Mutations in a nanobody designed against a Sphingomonas enoyl-CoA hydratase/carnithine racemase

The starting design was a nanobody that sat with all three CDRs against a largely helical face of its target, an enoyl-CoA hydratase/carnithine racemase from Sphingomonas. All structures and binding effects were computed, not measured.

Target sequence: MIALTLLDDVAIVSIERPDARNALPTGAWRALAASLQTLPTRARALLLRSAVPGVFCAGADLADLARLVEDVDARTEFRRALEDAVGALAALPIPTVAAVEGGCFGAGVALALGCDLIVATPAARFGIPPARLGIGYPAGDVARLARRIGRAQAARLLFTAGSIDSAEALRIGLVDMIGDAAKLIDEIVRNDETALWLLKRTLDDPLDESLDQAFEGSFGNPRFAAGVAHYRDKA

Starting design: EVQLVESGGGLVQPGRSLTLSCAASGFTFHFYDMGWYRQAPGKQRELVAAILHTLATYADSVKGRFTISRDNAKNSIYLQMNSLRPEDTALYYCAAYVSTSKSKYWGQGTQVTVSS

Backbone model:
């Protein structure tokens, strides 16, 4: 269902469940969390993608969701599994990109929102339909959605339970670009790893006073000295 | 299971040095920010030193006297404490975290007592 490979220091997480449009049961969410907590140490960035044409992730598995009607303990297991998977993704210190090449719905949107950037193709579609079924959406995922697109557009997606195409997703800020996620990853990973780590932590925690000294210390990077010398030589 | 095990605490005279160690297991060590915190009797737990990837940060009260380091091959961080003062007396905790907005993992602590 979920495979992790390392290619040129990029961790590639692929969803492959063609019979269910990449819908994921509770066990798969747990397996994803475990894989993210043990990523290879040389990973410089993460690419989250689908191995199934026309589908990114249809969300939680319907048969698994059906168990939640009567099994109260399964409700907690599902919530925690989903929270842990998206949380582990969001907590990574390396840049993360979701490549959305098709349908991205429900918990699939929550998963994509765990990445720093969402890059879509023109064929992508997005929707958050749980209100249609009379159920909520996890509070952390609502917060991530609203942080990305603002409260009003988040409310629109949540309250209407409707879908939008990639152009509308770009317009409202759900999608960050229409384009090639692999090319974006290449642009990211040619930059200094420590600098990217510091920048991501600063985006996440700008009021953390320890980041002031980390910023100051970053000028000690040999790459900075080499870069300054290069500019002076070209002048 | 995440584990952080501190060692190296003890009773020392003012002006002397100690090295604290923290051995970590149960997570991808180098993906975590690591830090040393301390709590003196009647005070709140405070940051002493942290290391973000390769970038160290220090509380003002320990700058120039303490040095944090990490060894990713041994899944360990260290705190070299030089020129110790009575006000450095505290229970010292190792911490691992990926963001201040997330819960930290904590060790059990190791006592440092600086006294004549």
């Amino acid at each position: 269902m979920i495979a992790l490979t390392l290619l040129d220091d990029v961790a590639i997480v692929s969803i492959e469940r063609p019979d269910a449009r990449n819908a994921l049961p509770t066990g798969a969410w747990r397996a994803l969390a475990a894989s993210l907590q043990t990523l290879p140490t040389r990973a410089r960035a993460l690419l989250l993608r689908s191995a199934v044409p026309g589908v990114f992730c249809a969300g939680a598995d319907l048969a698994d969701l059906a168990r939640l009607v009567e099994d109260v303990d399964a409700r907690t297991e599902f919530r925690r599994a989903l929270e842990d998977a998206v949380g582990a993704l969001a907590a990574l210190p390396i840049p993360t990109v979701a490549a959305v090449e098709g349908g991205c719905f429900g918990a699939g949107v929550a998963l994509a929102l765990g990445c720093d950037l969402i890059v879509a193709t023109p064929a992508a579609r997005f929707g958050i339909p749980p209100a249609r079924l009379g159920i909520g959406y996890p509070a952390g995922d609502v917060a991530r959605l609203a942080r990305r697109i603002g409260r009003a557009q988040a409310a629109r997606l949540l309250f209407t339970a409707g879908s939008i195409d990639s152009a509308e997703a770009l317009r409202i800020g759900l999608v960050d670009m229409i384009g090639d996620a692999a090319k974006l990853i290449d642009e990211i990973v040619r930059n200094d790893e420590t600098a990217l780590w510091l920048l991501k932590r600063t985006l996440d925690d700008p009021l953390d006073e320890s980041l002031d000294q980390a910023f100051e210390g970053s000028f000690g990077n040999p790459r900075f000295a080499a870069g300054v010398a290069h500019y002076r030589d070209k002048a | 299971e995440v584990q952080l095990v501190e060692s190296g605490g003890g009773l020392v005279q003012p002006g002397r040095s100690l090295t604290l160690s923290c051995a970590a297991s149960g997570f991808t060590f180098h993906f975590y920010d690591m830090g040393w915190y301390r709590q003196a009797p009647g005070k709140q737990r405070e940051l002493v030193a942290a290391i973000l990837h390769t970038l160290a940060t220090y509380a003002d009260s320990v700058k120039g006297r303490f040095t944090i380091s990490r060894d990713n091959a041994k899944n360990s961080i260290y705190l070299q404490m030089n020129s110790l003062r009575p006000e450095d007396t505290a229970l010292y905790y190792c911490a691992a975290y990926v963001s201040t907005s997330k819960s930290k993992y904590w060790g059990q602590g190791t006592q440092v007592t600086v006294s004549s």

Numbering is sequential along each chain. In CDR1, binder F31 lay against target L39, L92, P93 and W197, while binder D33 hydrogen-bonded to target W197 and formed a salt bridge with target R201. CDR2 covered parts of the target's helical stretches E193–R201 and S210–S218, and CDR3 reached target A91, R201, D205 and D208. This design served as the first running best.

Trial 1. F31L/H53R changed the phenylalanine on the target's hydrophobic patch and a CDR2 histidine that touched target E193, T194 and W197, with a hydrogen bond to T194. The modelled interaction stayed about the same, and neither mutation was kept. The leucine retained only target L92 and P93, while the arginine traded the hydrogen bond for a salt bridge with target E193. Gains and losses may have cancelled.

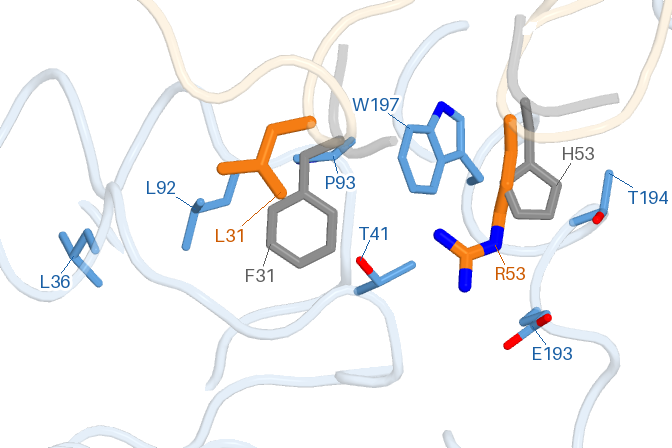
F31L/H53R near target L92, P93, E193, T194 and W197, with old side chains gray, new ones orange and target residues blue. Throughout, dashed lines are the polar contacts of just the one model drawn; only those that persist from model to model count as bonds in the text.

Trial 2. T100R replaced a CDR3 threonine that rested on target D208 and hydrogen-bonded through its backbone to target D205. Predicted strength hardly moved, so the starting design stood. The arginine formed salt bridges with target D116 and D204, but repulsion from nearby target K200 may have offset them.

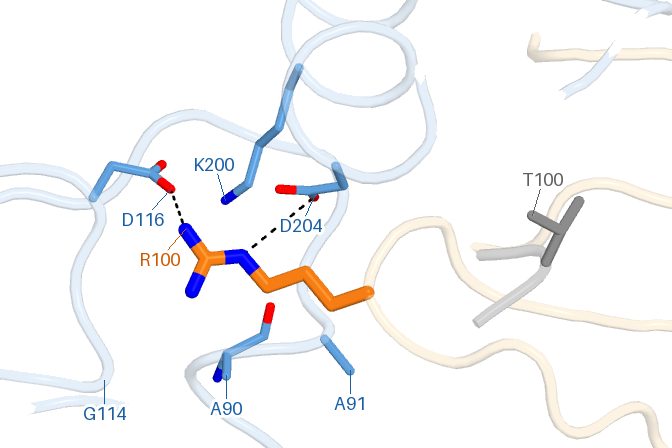
T100R near target D116, K200 and D204, with the old binder overlaid on the new pose.

Trial 3. F31M put a flexible side chain in place of the ring touching target L39, L92, P93 and W197. This left the modelled interaction essentially unchanged and was not retained. Methionine met target Q37, L92 and P93, suggesting that the patch did not require an aromatic partner.

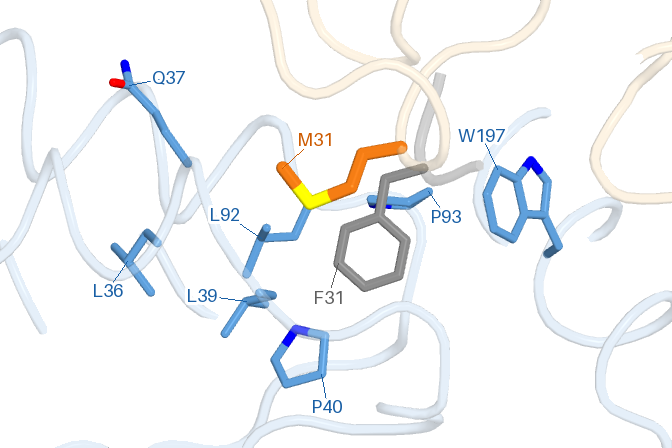
F31M beside target Q37, L39, L92, P93 and W197.

Trial 4. F31Y/H53L added a hydroxyl to the same ring and removed the histidine that hydrogen-bonded to target T194. The modelled interaction became far weaker, and the pair was dropped. No reliable pose emerged. Burying a hydroxyl or losing a polar contact could have been costly, but the two effects could not be separated.

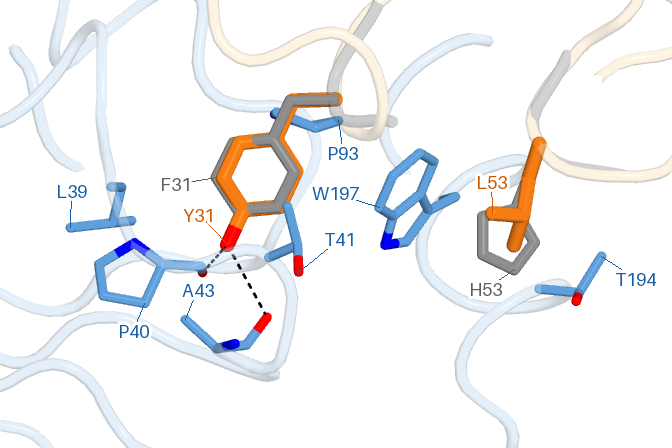
F31Y/H53L with target L39, P93, T194 and W197.

Trial 5. T28F replaced a CDR1 threonine that hydrogen-bonded to the backbone of target Q37. A weaker modelled interaction followed, leaving the running best in place. Phenylalanine lay along target Q37, T38 and L39 without that bond, and binder L52 lost its packing against target W197, L198 and R201. The bulky ring may have shifted how the binder sat.

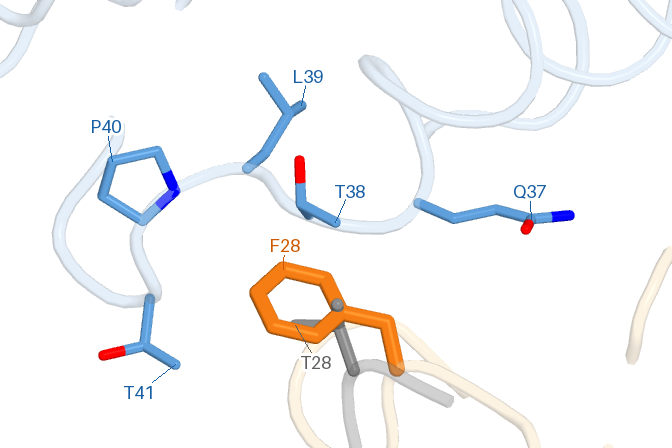
T28F next to target Q37, T38 and L39.

Trial 6. L52I/T100R altered the CDR2 leucine on target W197, L198 and R201, together with the threonine at target D205 and D208. The modelled interaction got stronger, and this variant became the running best. Isoleucine touched only target L198, the arginine again paired with target D116 and D204, and binder framework residue L47 gained target E209 and S210. Since T100R alone had changed little, L52I probably mattered, by itself or jointly with the arginine, perhaps because its branched shape let the binder settle differently.

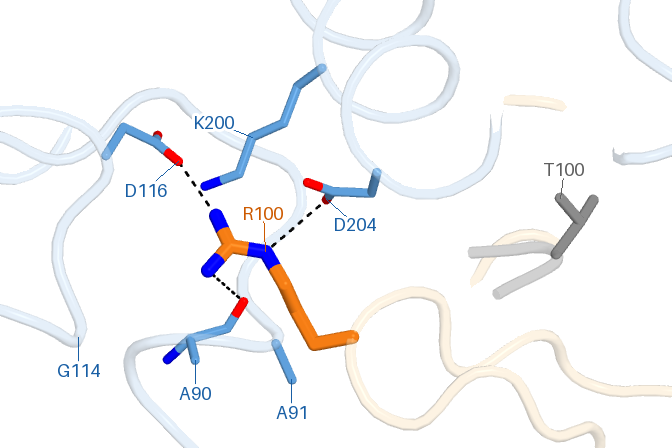
T100R among target A90, A91, D116, K200 and D204, with the old binder overlaid on the new pose.

Trial 7. D33E/H53P lengthened the aspartate bonded to target W197 and R201 and replaced the histidine, now hydrogen-bonded to target E193 and T194. The modelled interaction weakened sharply, and both were discarded. The binder could not be placed with confidence. Proline may have distorted CDR2, or the longer acid may have fitted its partners poorly.

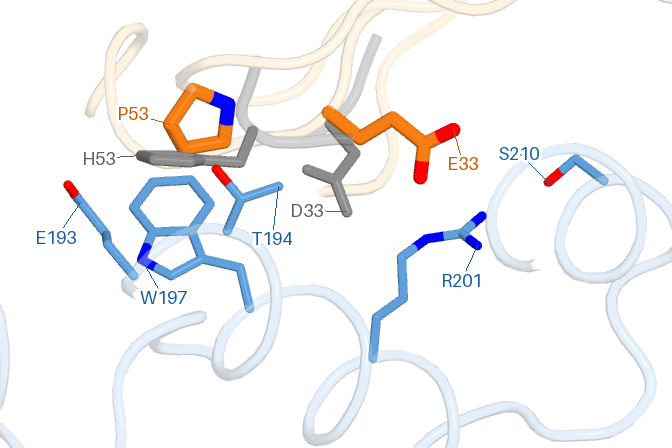
D33E/H53P with target E193, T194, W197 and R201.

Trial 8. F31L/Y97W changed the phenylalanine, by then on target L39 and P93, and a CDR3 tyrosine that leaned on target R201 and hydrogen-bonded to target D205. Together they strengthened the modelled interaction and were carried forward. Leucine touched target L92 and P93, and its backbone hydrogen-bonded to target R201, whereas tryptophan only grazed target R201, D208 and S210. New hydrogen bonds from binder S99 and R100 to target R201 and D205, respectively, may have helped, but this trial could not credit either mutation alone.

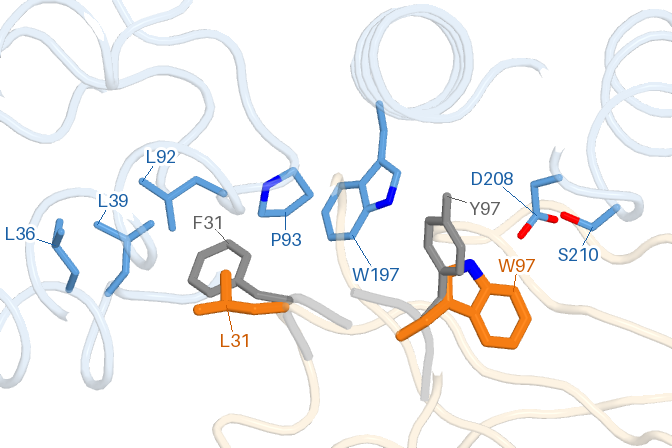
F31L/Y97W near target L92, P93, D208 and S210.

Trial 9. Y32N removed a CDR1 ring that made only faint contact with target R201. The modelled interaction grew stronger, giving a new running best. Asparagine had no lasting target contact, but binder W97 now packed against target R201 and D208 and hydrogen-bonded to the latter. Although some other contacts were lost, the smaller residue may have helped indirectly by giving the tryptophan room.

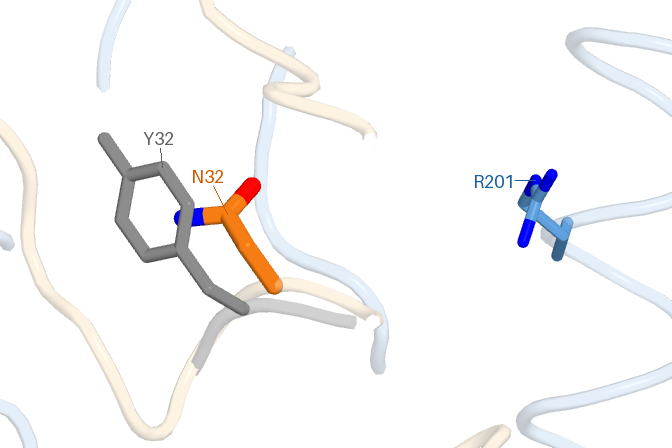
Y32N beside target R201.

Trial 10. L31F/T54P restored phenylalanine where leucine touched target P93 and replaced a CDR2 threonine hydrogen-bonded to target T194. The result was a much weaker modelled interaction, and the running best stood. There was no dependable pose to inspect. Because earlier designs had accommodated phenylalanine, the likelier cause was proline, which lacks the hydroxyl and constrains the backbone, though it was not tested alone.

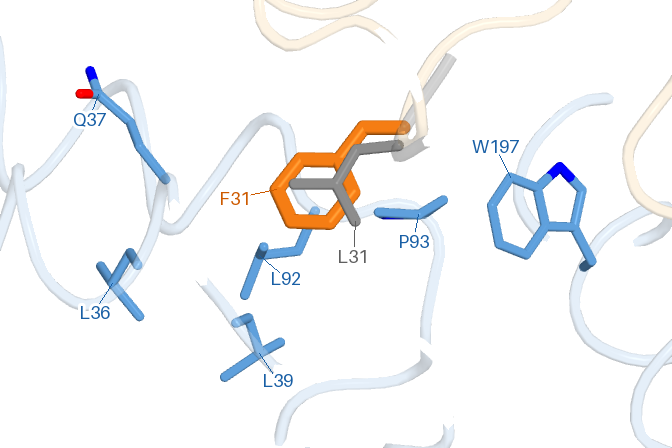
L31F with target L39, L92, P93 and W197.

Trial 11. W97Y/R100L exchanged the tryptophan on target R201, D208 and S210 and the arginine, which now touched target A91 and formed a salt bridge with target D84. The modelled interaction got weaker, so neither was kept. Tyrosine lay against target R201 and D205, and leucine kept only target A91. Losing the hydrogen bond to target D208, the salt bridge, or both could explain the decline.

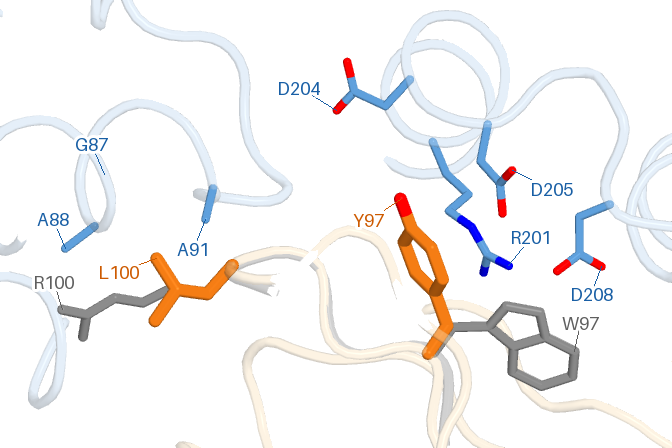
W97Y/R100L near target A91, R201, D205 and D208.

Trial 12. Y58F took the hydroxyl from a CDR2 tyrosine that just brushed target Q213. Predicted strength was similar, and the mutation was set aside. Phenylalanine made the same marginal contact, so the hydroxyl probably contributed little.

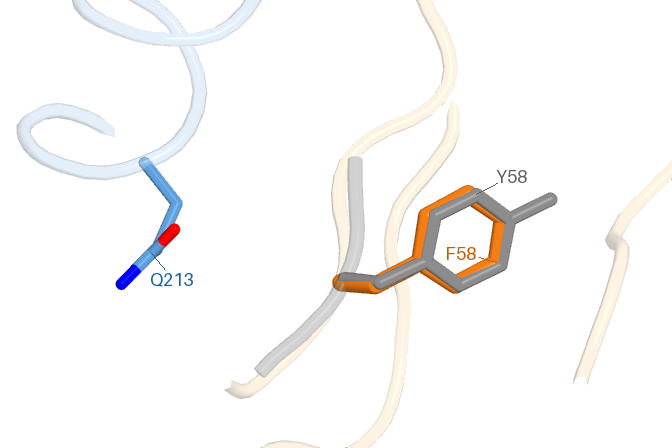
Y58F next to target Q213.

Trial 13. A59T enlarged a CDR2 residue with no persistent target contact. The modelled interaction held about level, and alanine stayed. Threonine did not engage the target either, which likely explained the lack of effect.

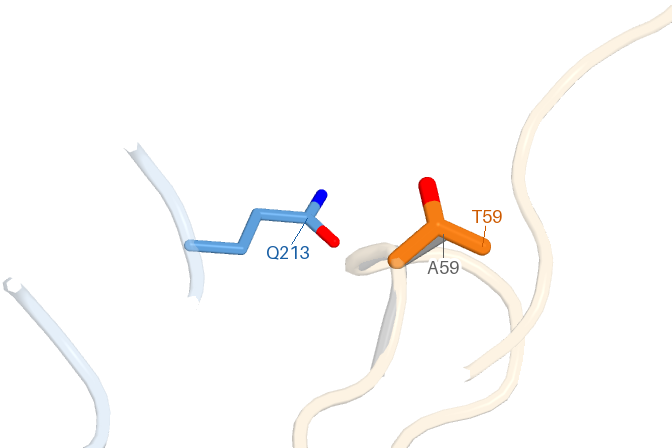
A59T near target Q213.

Trial 14. W97Y alone replaced the tryptophan that packed against target R201, D208 and S210 and hydrogen-bonded to D208. It weakened the modelled interaction and was not adopted. Tyrosine again touched target R201 and D205 without a hydrogen bond. This isolated a preference for tryptophan, plausibly because its larger ring system could cover the target arginine while donating a hydrogen bond to the aspartate. It also showed that R100L was not needed to explain a decline in trial 11.

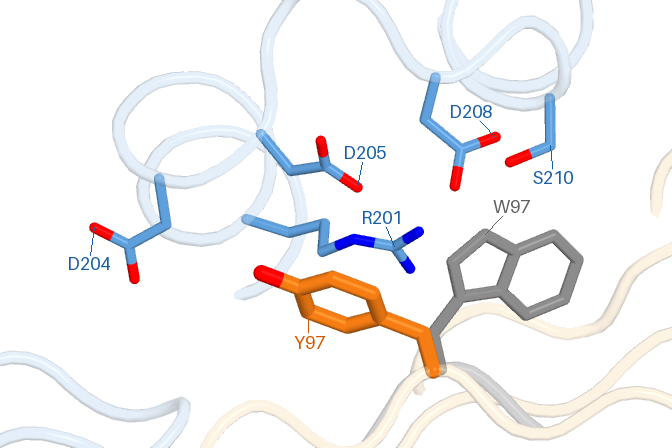
W97Y among target R201, D205, D208 and S210.

Trial 15. T57S/S99R shortened a CDR2 threonine lying on target Q213 and A214 and replaced a CDR3 serine that touched target A91 and hydrogen-bonded to its backbone. The modelled interaction became stronger, and both entered the running best. Binder S57 hydrogen-bonded to target Q213, while binder R99 stretched across target A91, L92 and P93 and formed a salt bridge with target D204. Arginine's long stem and charged tip appeared to suit a nonpolar patch bordered by an acid, although either mutation could have supplied the gain.

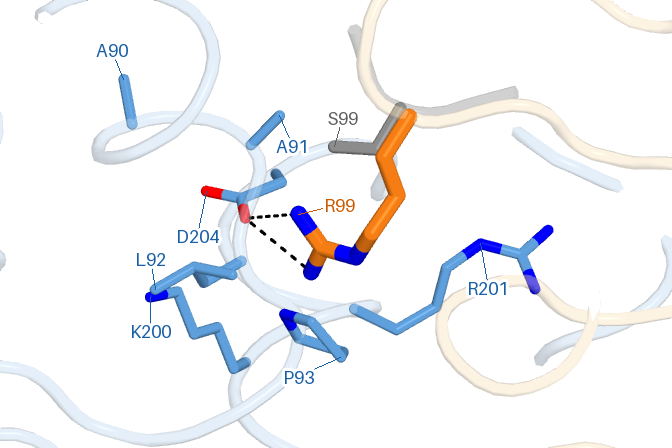
S99R with target A91, L92, P93 and D204.

Trial 16. L31E introduced a charge where leucine rested on target P93. The modelled interaction was little changed, and leucine was retained. Glutamate kept that contact, while binder T28 and H30 lost hydrogen bonds to the target backbone and binder R99 swapped target L92 for R201. The position seemed to depend little on hydrophobic burial in this design.

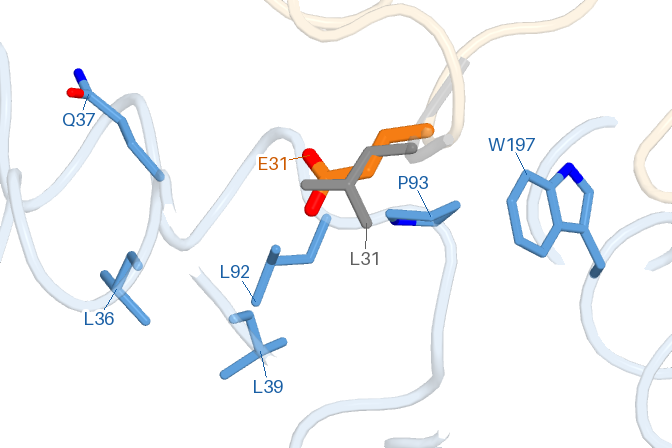
L31E beside target L39, L92, P93 and W197.

The best design overall came from trial 15 and carried F31L/Y32N/L52I/T57S/Y97W/S99R/T100R. Its modelled interaction was far stronger than that of the starting design, and its interface was predicted with confidence.

Final design: EVQLVESGGGLVQPGRSLTLSCAASGFTFHLNDMGWYRQAPGKQRELVAAIIHTLASYADSVKGRFTISRDNAKNSIYLQMNSLRPEDTALYYCAAWVRRSKSKYWGQGTQVTVSS

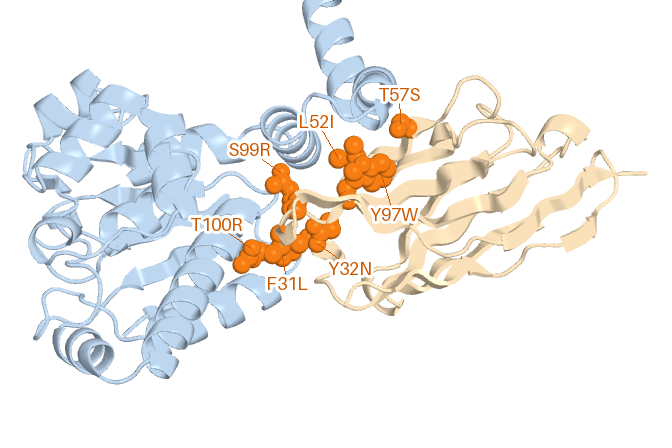
The final complex, with the target pale blue, the binder pale orange and side chains that differ from the start as orange spheres.

The predictions favored a binder that gripped the target helix bearing T194, W197 and R201 and met the surrounding acids with hydrogen-bond donors and positive charges. In CDR3, the clearest preference was tryptophan over tyrosine at position 97, against target R201 and D208. Arginines at binder 99 and 100 paired with target D204 and D84, though each was adopted alongside another mutation. The same caveat applied to isoleucine at 52, on target L198, and serine at 57, bonded to target Q213. At binder 32, the smaller asparagine was preferred to tyrosine despite making no steady contact. Binder framework residues Y37, L47 and K63 extended the interface over target E209, S210, Q213 and E216.

The predictions also favored keeping the polar contacts of binder T28 with the backbone of target Q37, binder D33 with target W197 and R201, and binder H53 and T54 with target T194. They argued against a bulky ring at 28 and, on the evidence of paired mutations only, against F31Y/H53L and the variants with proline at 53 or 54. Binder position 31 accepted several kinds of side chain, and the modest changes tried at 58 and 59 offered no predicted gain.